How do you cover a broad, greasy patch of protein while also satisfying the charged groups at its edge? That is the problem posed by this site on a DUF2505 domain-containing protein from Nocardiaceae. Its helices and strands present leucines, valines and isoleucines alongside arginines and acidic residues, which are costly to bury without a partner.

The target sequence: MPKSFHFDIEFKYPIDDVHRTLTDPSYWKVRLGDLYATSDIEVGDGSIEVSVSEEIDSASLPNLVAKVAPSRLGLTRVDHWGPLSGGKAAGSVTGIAHGLPIRIETTLDLTAAESCTRLVVDGTAEVKMPIIGGQIEKLLKKTVEDLLGRDRDAVESFLA

The starting design, a helical minibinder of 64 residues: MSEEEFKKLSSSERRRLYWKEEFKKFYEELKEYAEKNGMSDAEFKKLAKYALYVSVFLIIFFSL

Structure prediction before any mutation:
Amino acid sequence: MPKSFHFDIEFKYPIDDVHRTLTDPSYWKVRLGDLYATSDIEVGDGSIEVSVSEEIDSASLPNLVAKVAPSRLGLTRVDHWGPLSGGKAAGSVTGIAHGLPIRIETTLDLTAAESCTRLVVDGTAEVKMPIIGGQIEKLLKKTVEDLLGRDRDAVESFLA
Amino acid sequence: MSEEEFKKLSSSERRRLYWKEEFKKFYEELKEYAEKNGMSDAEFKKLAKYALYVSVFLIIFFSL
């Protein structure tokens, strides 16, 4: 059963600055670090598509995680941002695991909010697992929210 | 770890430290939940396996 999530994130910079950063390959070089060398970045006219893959040997993970993870875990993440028009821009993040029945599909809506920028994140995580309790679902959503906050911080650090 | 030692780490090393820390935090919160609700050890082990399984993907994926 798919699980949906919704987040509302604020950047303390105007949308022109935020969108330019998100569509700038120099930002992605900083953000991706050593993953940049194996990434695929396609720049359009005010748009970008960023494709990143990571393969992890589960033995390199902490013991309590390694006991439940597959021996090799491959992940592919594709970020897309379209052009800024009329104070708005649309994007997406899609992800799949290789070796796990997990897929994530996310839509991103960037809108101007005075001198700030609002990002609305709407997504689904398709996970073929038994239904888990609502408290566990809250923990997972909080974890994702924290990680999205780090992405916001990375954009704002690039602009600062 | 000192700030100087952290700054010397590669981005991959920093990312794996973030994963390790997030997995530990998630596990401790899950354990607190189980204790607060009076779960048996057998019930907790079953729950934790599935929750950690999903958290592995989410934490790693969203940190890319």

Every structure and outcome here is computed, with nothing measured in a lab. In each round, a script makes one or two swaps in the best design so far, which we'll call the parent sequence.

Round 1 tries F26->S. In the binder's second helix, F26 rests against target L139 and L140. The verdict on this swap: predicted binding stays put, and the parent sequence is kept. Serine only grazes target L139 and T143, while binder L30 picks up contact with L139, which may help make up for the missing ring.

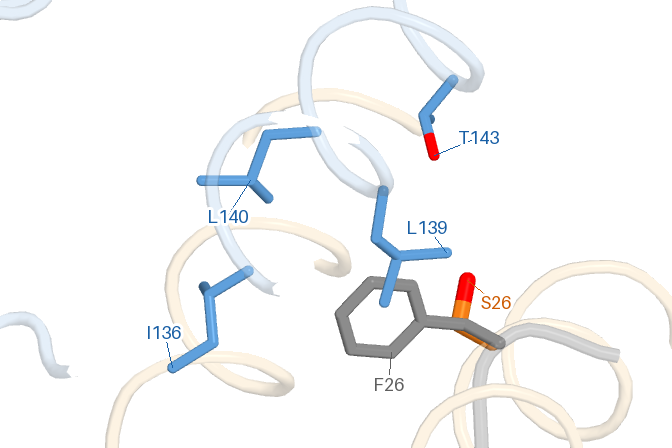
F26->S, with the old side chain in gray, the new one in orange, and target I136, L139, L140 and T143 in blue. Throughout, dashed lines are the polar contacts of just the one model drawn; the text goes by what most predictions agree on, which may be fewer bonds.

Round 2 moves to the third helix with V56->E, replacing a valine that just brushes target L73. Under this swap, predicted affinity goes down. No reliable bound arrangement emerges, so there are no new contacts to inspect. A plausible cause is the cost of taking a charge out of water and placing it among nonpolar side chains.

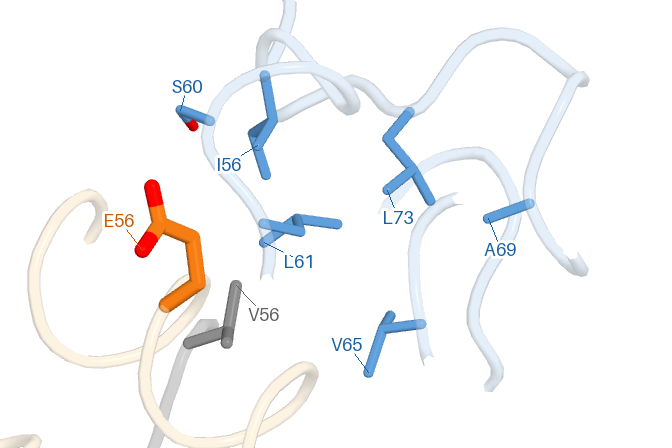
V56->E, shown with target I56, L61, V65, A69 and L73.

Round 3 is R15->G. This second-helix arginine forms salt bridges with target D34 and E54 and leans on L35. The computed outcome is essentially no change in binding, so arginine stays. Glycine makes no lasting contact, and the binder repositions, its S11 and S12 trading hydrogen bonds with target D34 for backbone bonds with target R31. That alternative grip may offset the lost bridges.

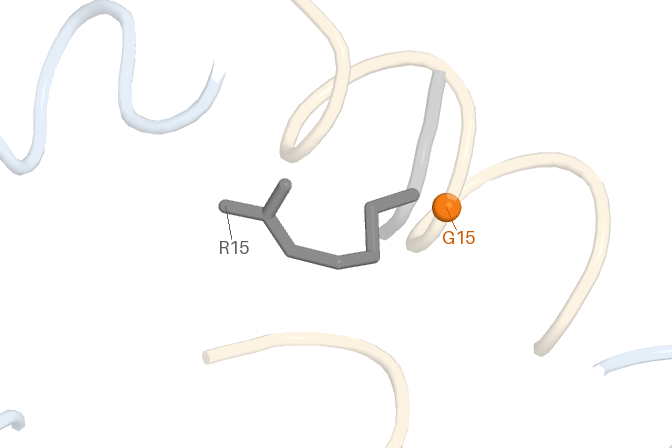
R15->G, with the old binder laid onto the new pose and no target residue near enough to draw.

Round 4 tries F26->I, again replacing the ring that lies against target L139 and L140. This time the binder is predicted to hold the target more tightly, and I26 enters the parent sequence. Isoleucine keeps the contact with L140, while binder S12, Y33 and Y53 gain packing against target D34, G133 and A69, respectively. Since serine merely matches phenylalanine, a compact but still greasy side chain may be what helps the helix settle.

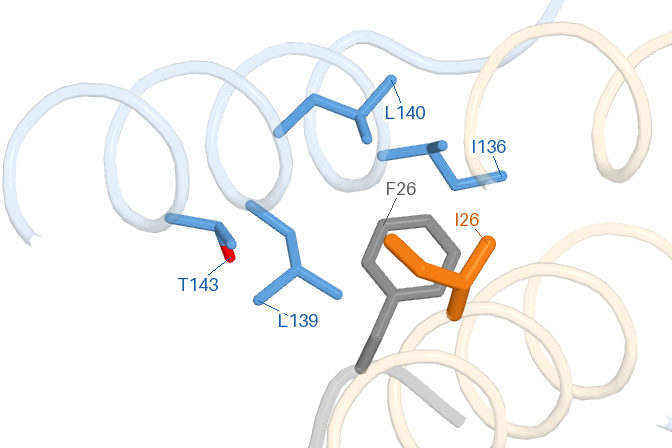
F26->I beside target I136, L139, L140 and T143.

Round 5 makes V54->I in the third helix, where valine nestles against target V127 and M129. This variant is expected to bind less tightly than the parent sequence. Isoleucine only skims target M1 and L140, and binder R15 loses its salt bridge to target E54. Even one extra carbon seems hard to fit where the valine sits.

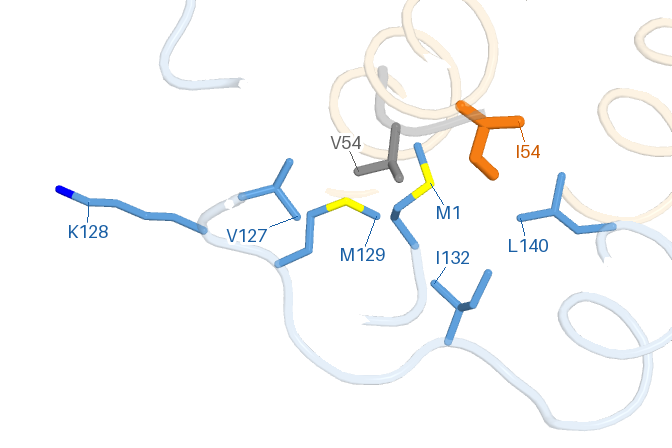
V54->I among target M1, V127, M129 and L140.

Round 6 pairs L30->F with L64->V. Binder L30, in the second helix, touches target I136. Binder L64, at the chain's end, lies against target E54 and R77, and its backbone hydrogen-bonds to target R31. Given both swaps, predicted binding drops sharply. The complex is too uncertain to read, so crowding by the ring and lost reach at the tail both remain possible causes.

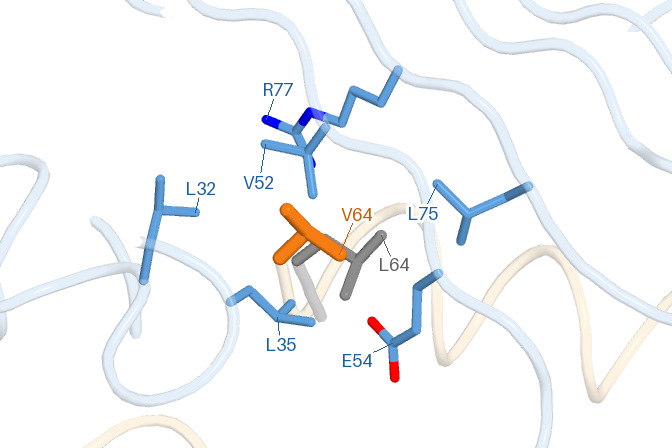
L64->V, shown with target L35, V52, E54 and R77.

Round 7 changes that terminal leucine alone, with L64->F, next to target R31, E54 and R77. The verdict: modelled binding goes down a long way. The ring keeps the backbone bond and touches more of the target, adding L35, V52, L75 and T76. But the binder moves, and its S11, S12 and R15 lose contacts with target D34 and L35. Making room for the ring probably costs more than the added packing repays.

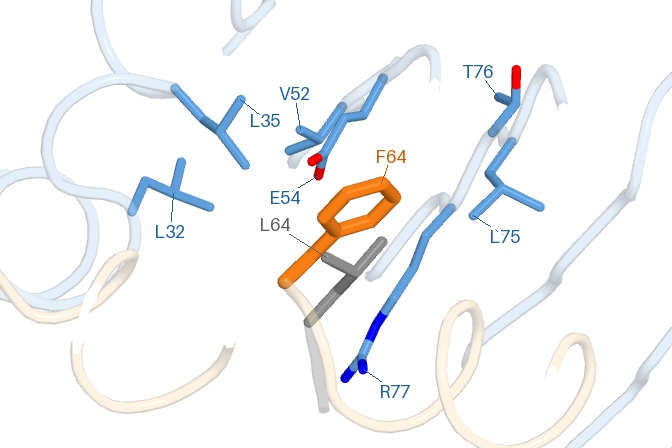
L64->F among target L35, V52, E54, L75, T76 and R77.

Round 8 is F61->L. Near the end of the third helix, F61 lies across the target's strands at L75, R77, V93, T94, G95 and I104. With leucine there, predicted affinity holds steady, and the parent sequence keeps F61. The smaller residue retains the backbone hydrogen bond to target R77 and packing against R77, G95 and I104, which is apparently enough.

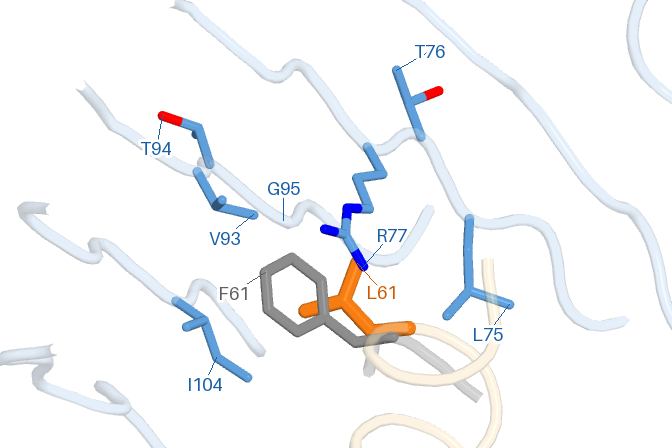
F61->L against target L75, R77, V93, G95 and I104.

Round 9 combines R15->H and K45->R. Binder R15 currently touches target L35 and pairs with E54, while binder K45, in the third helix, has no regular partner on the target. The predicted outcome is a large loss of binding, with no dependable placement of the binder. Glycine is tolerated at position 15 in round 3, so losing arginine is an incomplete explanation. Histidine may fit badly, but the swaps cannot be separated.

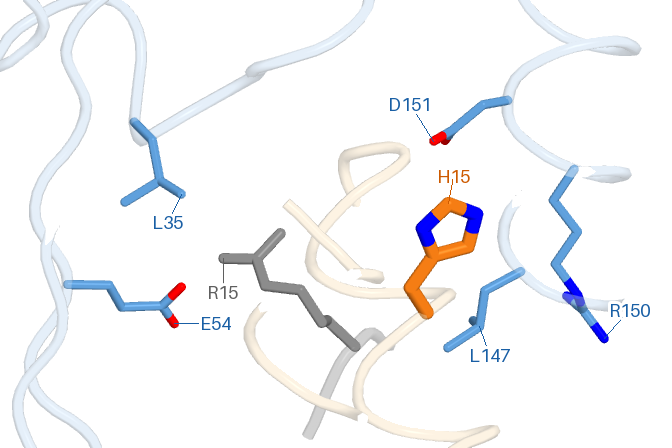
R15->H, shown with target L35, E54, L147, R150 and D151.

Round 10 tries Y33->F, removing the hydroxyl from a second-helix ring that sits on target I132 and G133. In the prediction, this binder holds on about as well as the parent sequence, which stays unchanged. Phenylalanine touches the same residues, suggesting that the hydroxyl adds little.

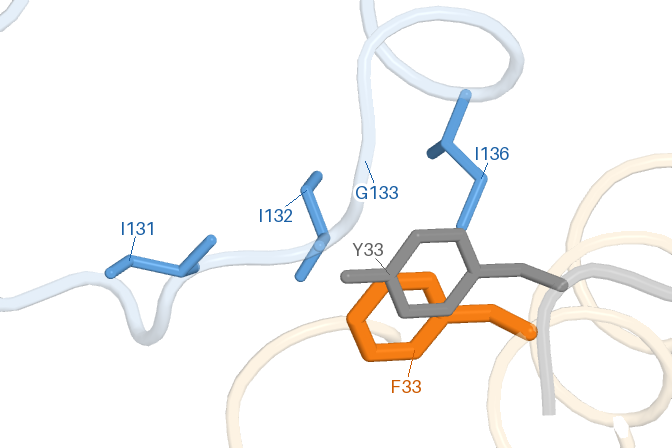
Y33->F beside target I131, I132, G133 and I136.

Round 11 brings Y18->A and F62->Y. Binder Y18, in the second helix, meets target L147, and binder F62, in the third, tucks among target F5, V144, L147 and L148. The variant is expected to bind less tightly than the parent sequence. Alanine hardly reaches target R150, while the new tyrosine keeps much of the old packing and hydrogen-bonds to target T106. Either the missing ring at 18 or a hydroxyl in greasy surroundings could be responsible.

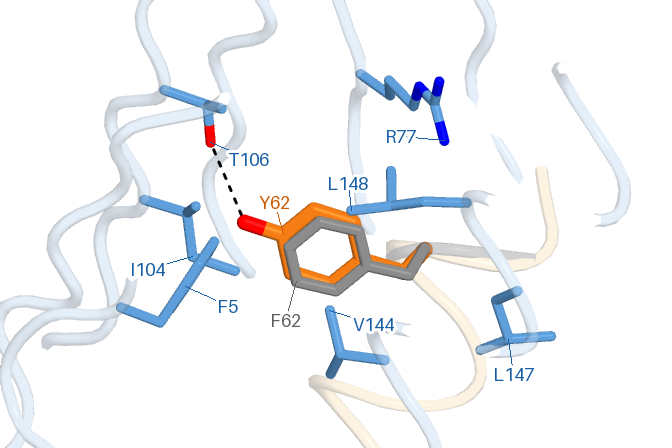
F62->Y among target F5, I104, T106, V144, L147 and L148.

Round 12 tests R16->N with K49->N. From the second helix, R16 forms a salt bridge with target E54 and a hydrogen bond to the backbone of E55. From the third, K49 rests on target V68. Given these swaps, computed binding drops. Binder N49 still reaches V68, but N16 has no stable hold on the target. That points toward position 16, though a paired change cannot prove it.

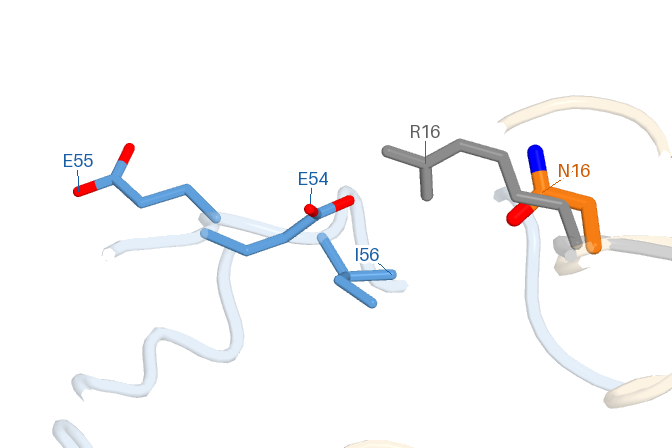
R16->N next to target E54, E55 and I56.

Round 13 makes K24->L and Y53->Q. Binder K24, in the second helix, has no consistent target contact. Binder Y53, in the third, lies against target V68, A69 and L100 and hydrogen-bonds to the backbone of V68 and A69. The verdict on this pair: predicted binding goes up, and both join the parent sequence. Leucine meets target P62, glutamine meets target P70, and binder K20 and V56 gain packing on target S60 and L73, respectively. A new nonpolar contact and less bulk at 53 could each help, so neither swap gets sole credit.

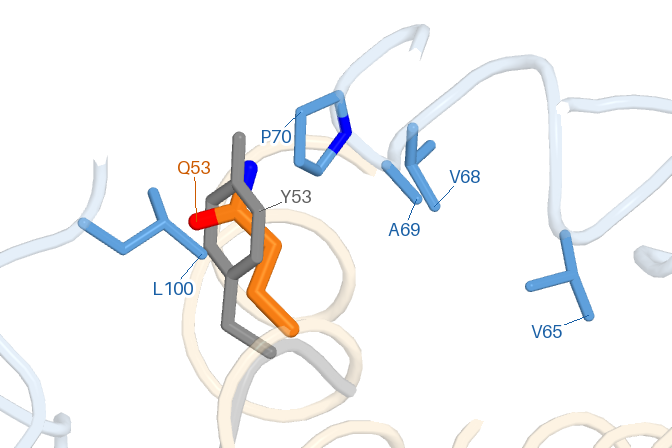
Y53->Q with target V65, V68, A69, P70 and L100.

Round 14 is Y50->P, replacing a third-helix tyrosine that leans on target P130. Under this swap, predicted affinity goes up, and P50 is carried forward. Proline itself only brushes target K128, but binder K49 now touches target A69 and binder A51 touches target M129. Proline usually disturbs a helix. Here a small change in backbone shape, or simply removing a large ring, may let its neighbors move closer.

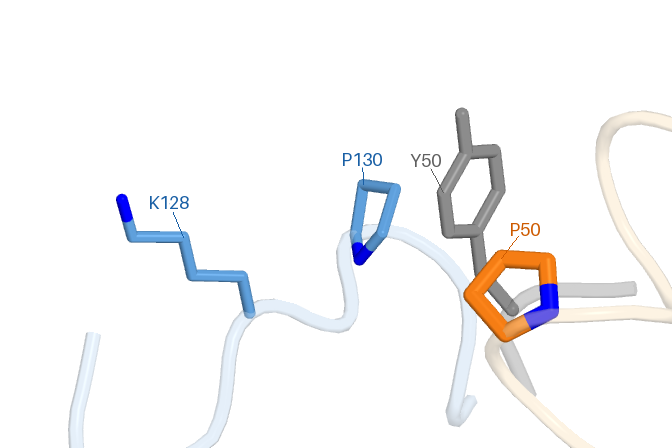
Y50->P beside target K128 and P130.

Round 15 tries I59->W, at a third-helix position that contacts target L140. The computed outcome is a large loss of binding. Tryptophan lies against target T143 and L147 instead. Meanwhile, binder Y18 loses target L147 and R150, and binder E22 loses its hydrogen bond to T143. The big ring appears to take over surface that the second helix otherwise uses.

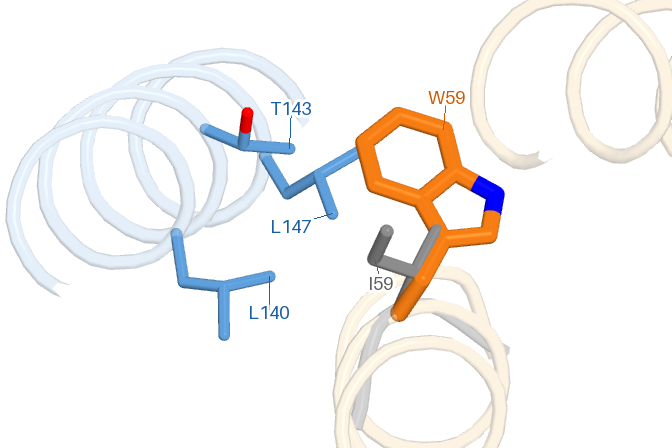
I59->W with target L140, T143 and L147.

Round 16 combines I26->F and V56->I. Binder I26 sits against target L139 and L140, and binder V56 against target L73. With these swaps, the binder is predicted to hold the target far more loosely. Phenylalanine keeps the same partners, while the new isoleucine turns to target V65 and A69. Binder S10 and R16 lose hydrogen bonds to target D34 and E55. Added bulk may disturb how the helices sit. Round 4 favors isoleucine at 26, but each swap's share here is unknown.

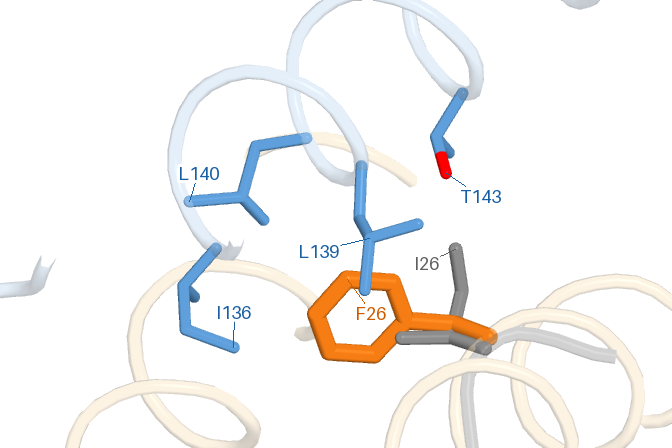
I26->F near target I136, L139, L140 and T143, with the old binder laid onto the new pose.

Round 17 makes R16->E, reversing the charge of the residue that bonds to target E54 and the E55 backbone. This variant is expected to bind less tightly than the parent sequence. Glutamate finds no lasting partner, and binder L64 loses its contact with target E54. Like asparagine in round 12, it cannot replace the salt bridge, which likely explains the loss. Repulsion from the target's acids may add to it.

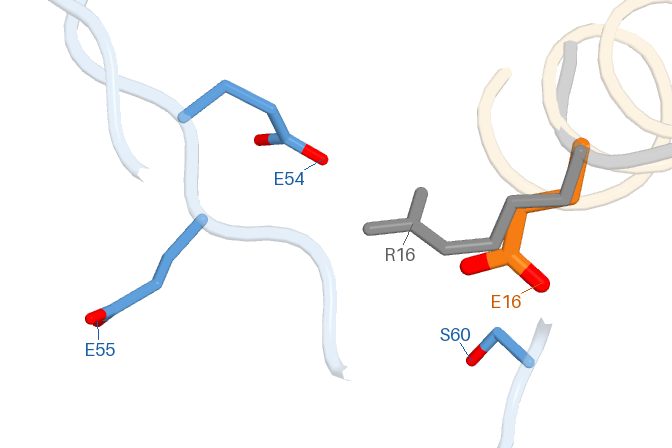
R16->E next to target E54, E55 and S60.

Round 18 tries R16->E together with E22->D. Binder R16 again starts out bonded to target E54 and E55, and binder E22, further along the same helix, hydrogen-bonds to target T143. Given both swaps, predicted binding drops steeply. Binder E16 remains unpaired, and the shorter D22 ends up near the like charge of target D146. The binder shifts, and its S10, S11 and S12 lose hydrogen bonds to target D34. Comparison with round 17 suggests that E22->D adds its own penalty, at least alongside R16->E.

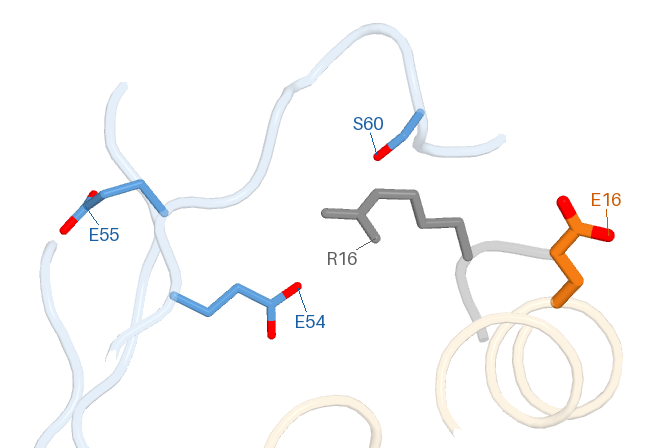
R16->E in the double swap, shown with target E54, E55 and S60.

The best design overall is the one from round 14, carrying F26->I, K24->L, Y53->Q and Y50->P. It is predicted to bind far better than the starting design, and its interface is modelled with confidence.

Its sequence: MSEEEFKKLSSSERRRLYWKEEFLKIYEELKEYAEKNGMSDAEFKKLAKPALQVSVFLIIFFSL

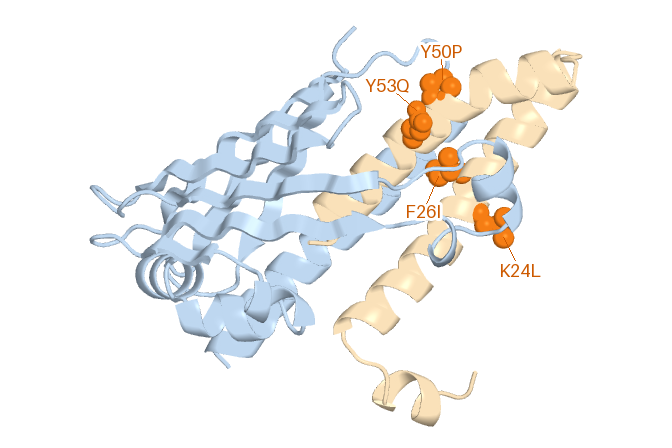
The whole final complex, with the target in pale blue, the binder in pale orange, and side chains that differ from the start as orange spheres.

So what does this target want? The predictions favor a hydrophobic third helix laid across its strands and neighboring helices. Binder F57, L58, I60 and F61 cover the area around target L75 and I104, and binder F62 reaches target F5, V144 and L147. Leucine serves about as well as phenylalanine at 61. On the binder's second helix, W19, F23, L24 and Y27 cover the target's stretch from I56 to V65, and isoleucine is the best residue tried at 26, facing target L139 and L140. Proline is favored over tyrosine at binder position 50, while L24 and Q53 are supported only as a pair.

At the polar edge, the predictions favor arginine at binder position 16 for target E54 and glutamate at 22 for target T143, with serines at 10 to 12 bonding to target D34. Binder R15 and the hydroxyl of Y33 look more dispensable, although their replacement brings no predicted gain.

What the predictions discourage is an acid at binder position 16 or 56, and extra bulk at 54, 59 or 64. Valine, isoleucine and leucine, respectively, suit those spots, where the larger side chains tried all cost contacts elsewhere in the interface.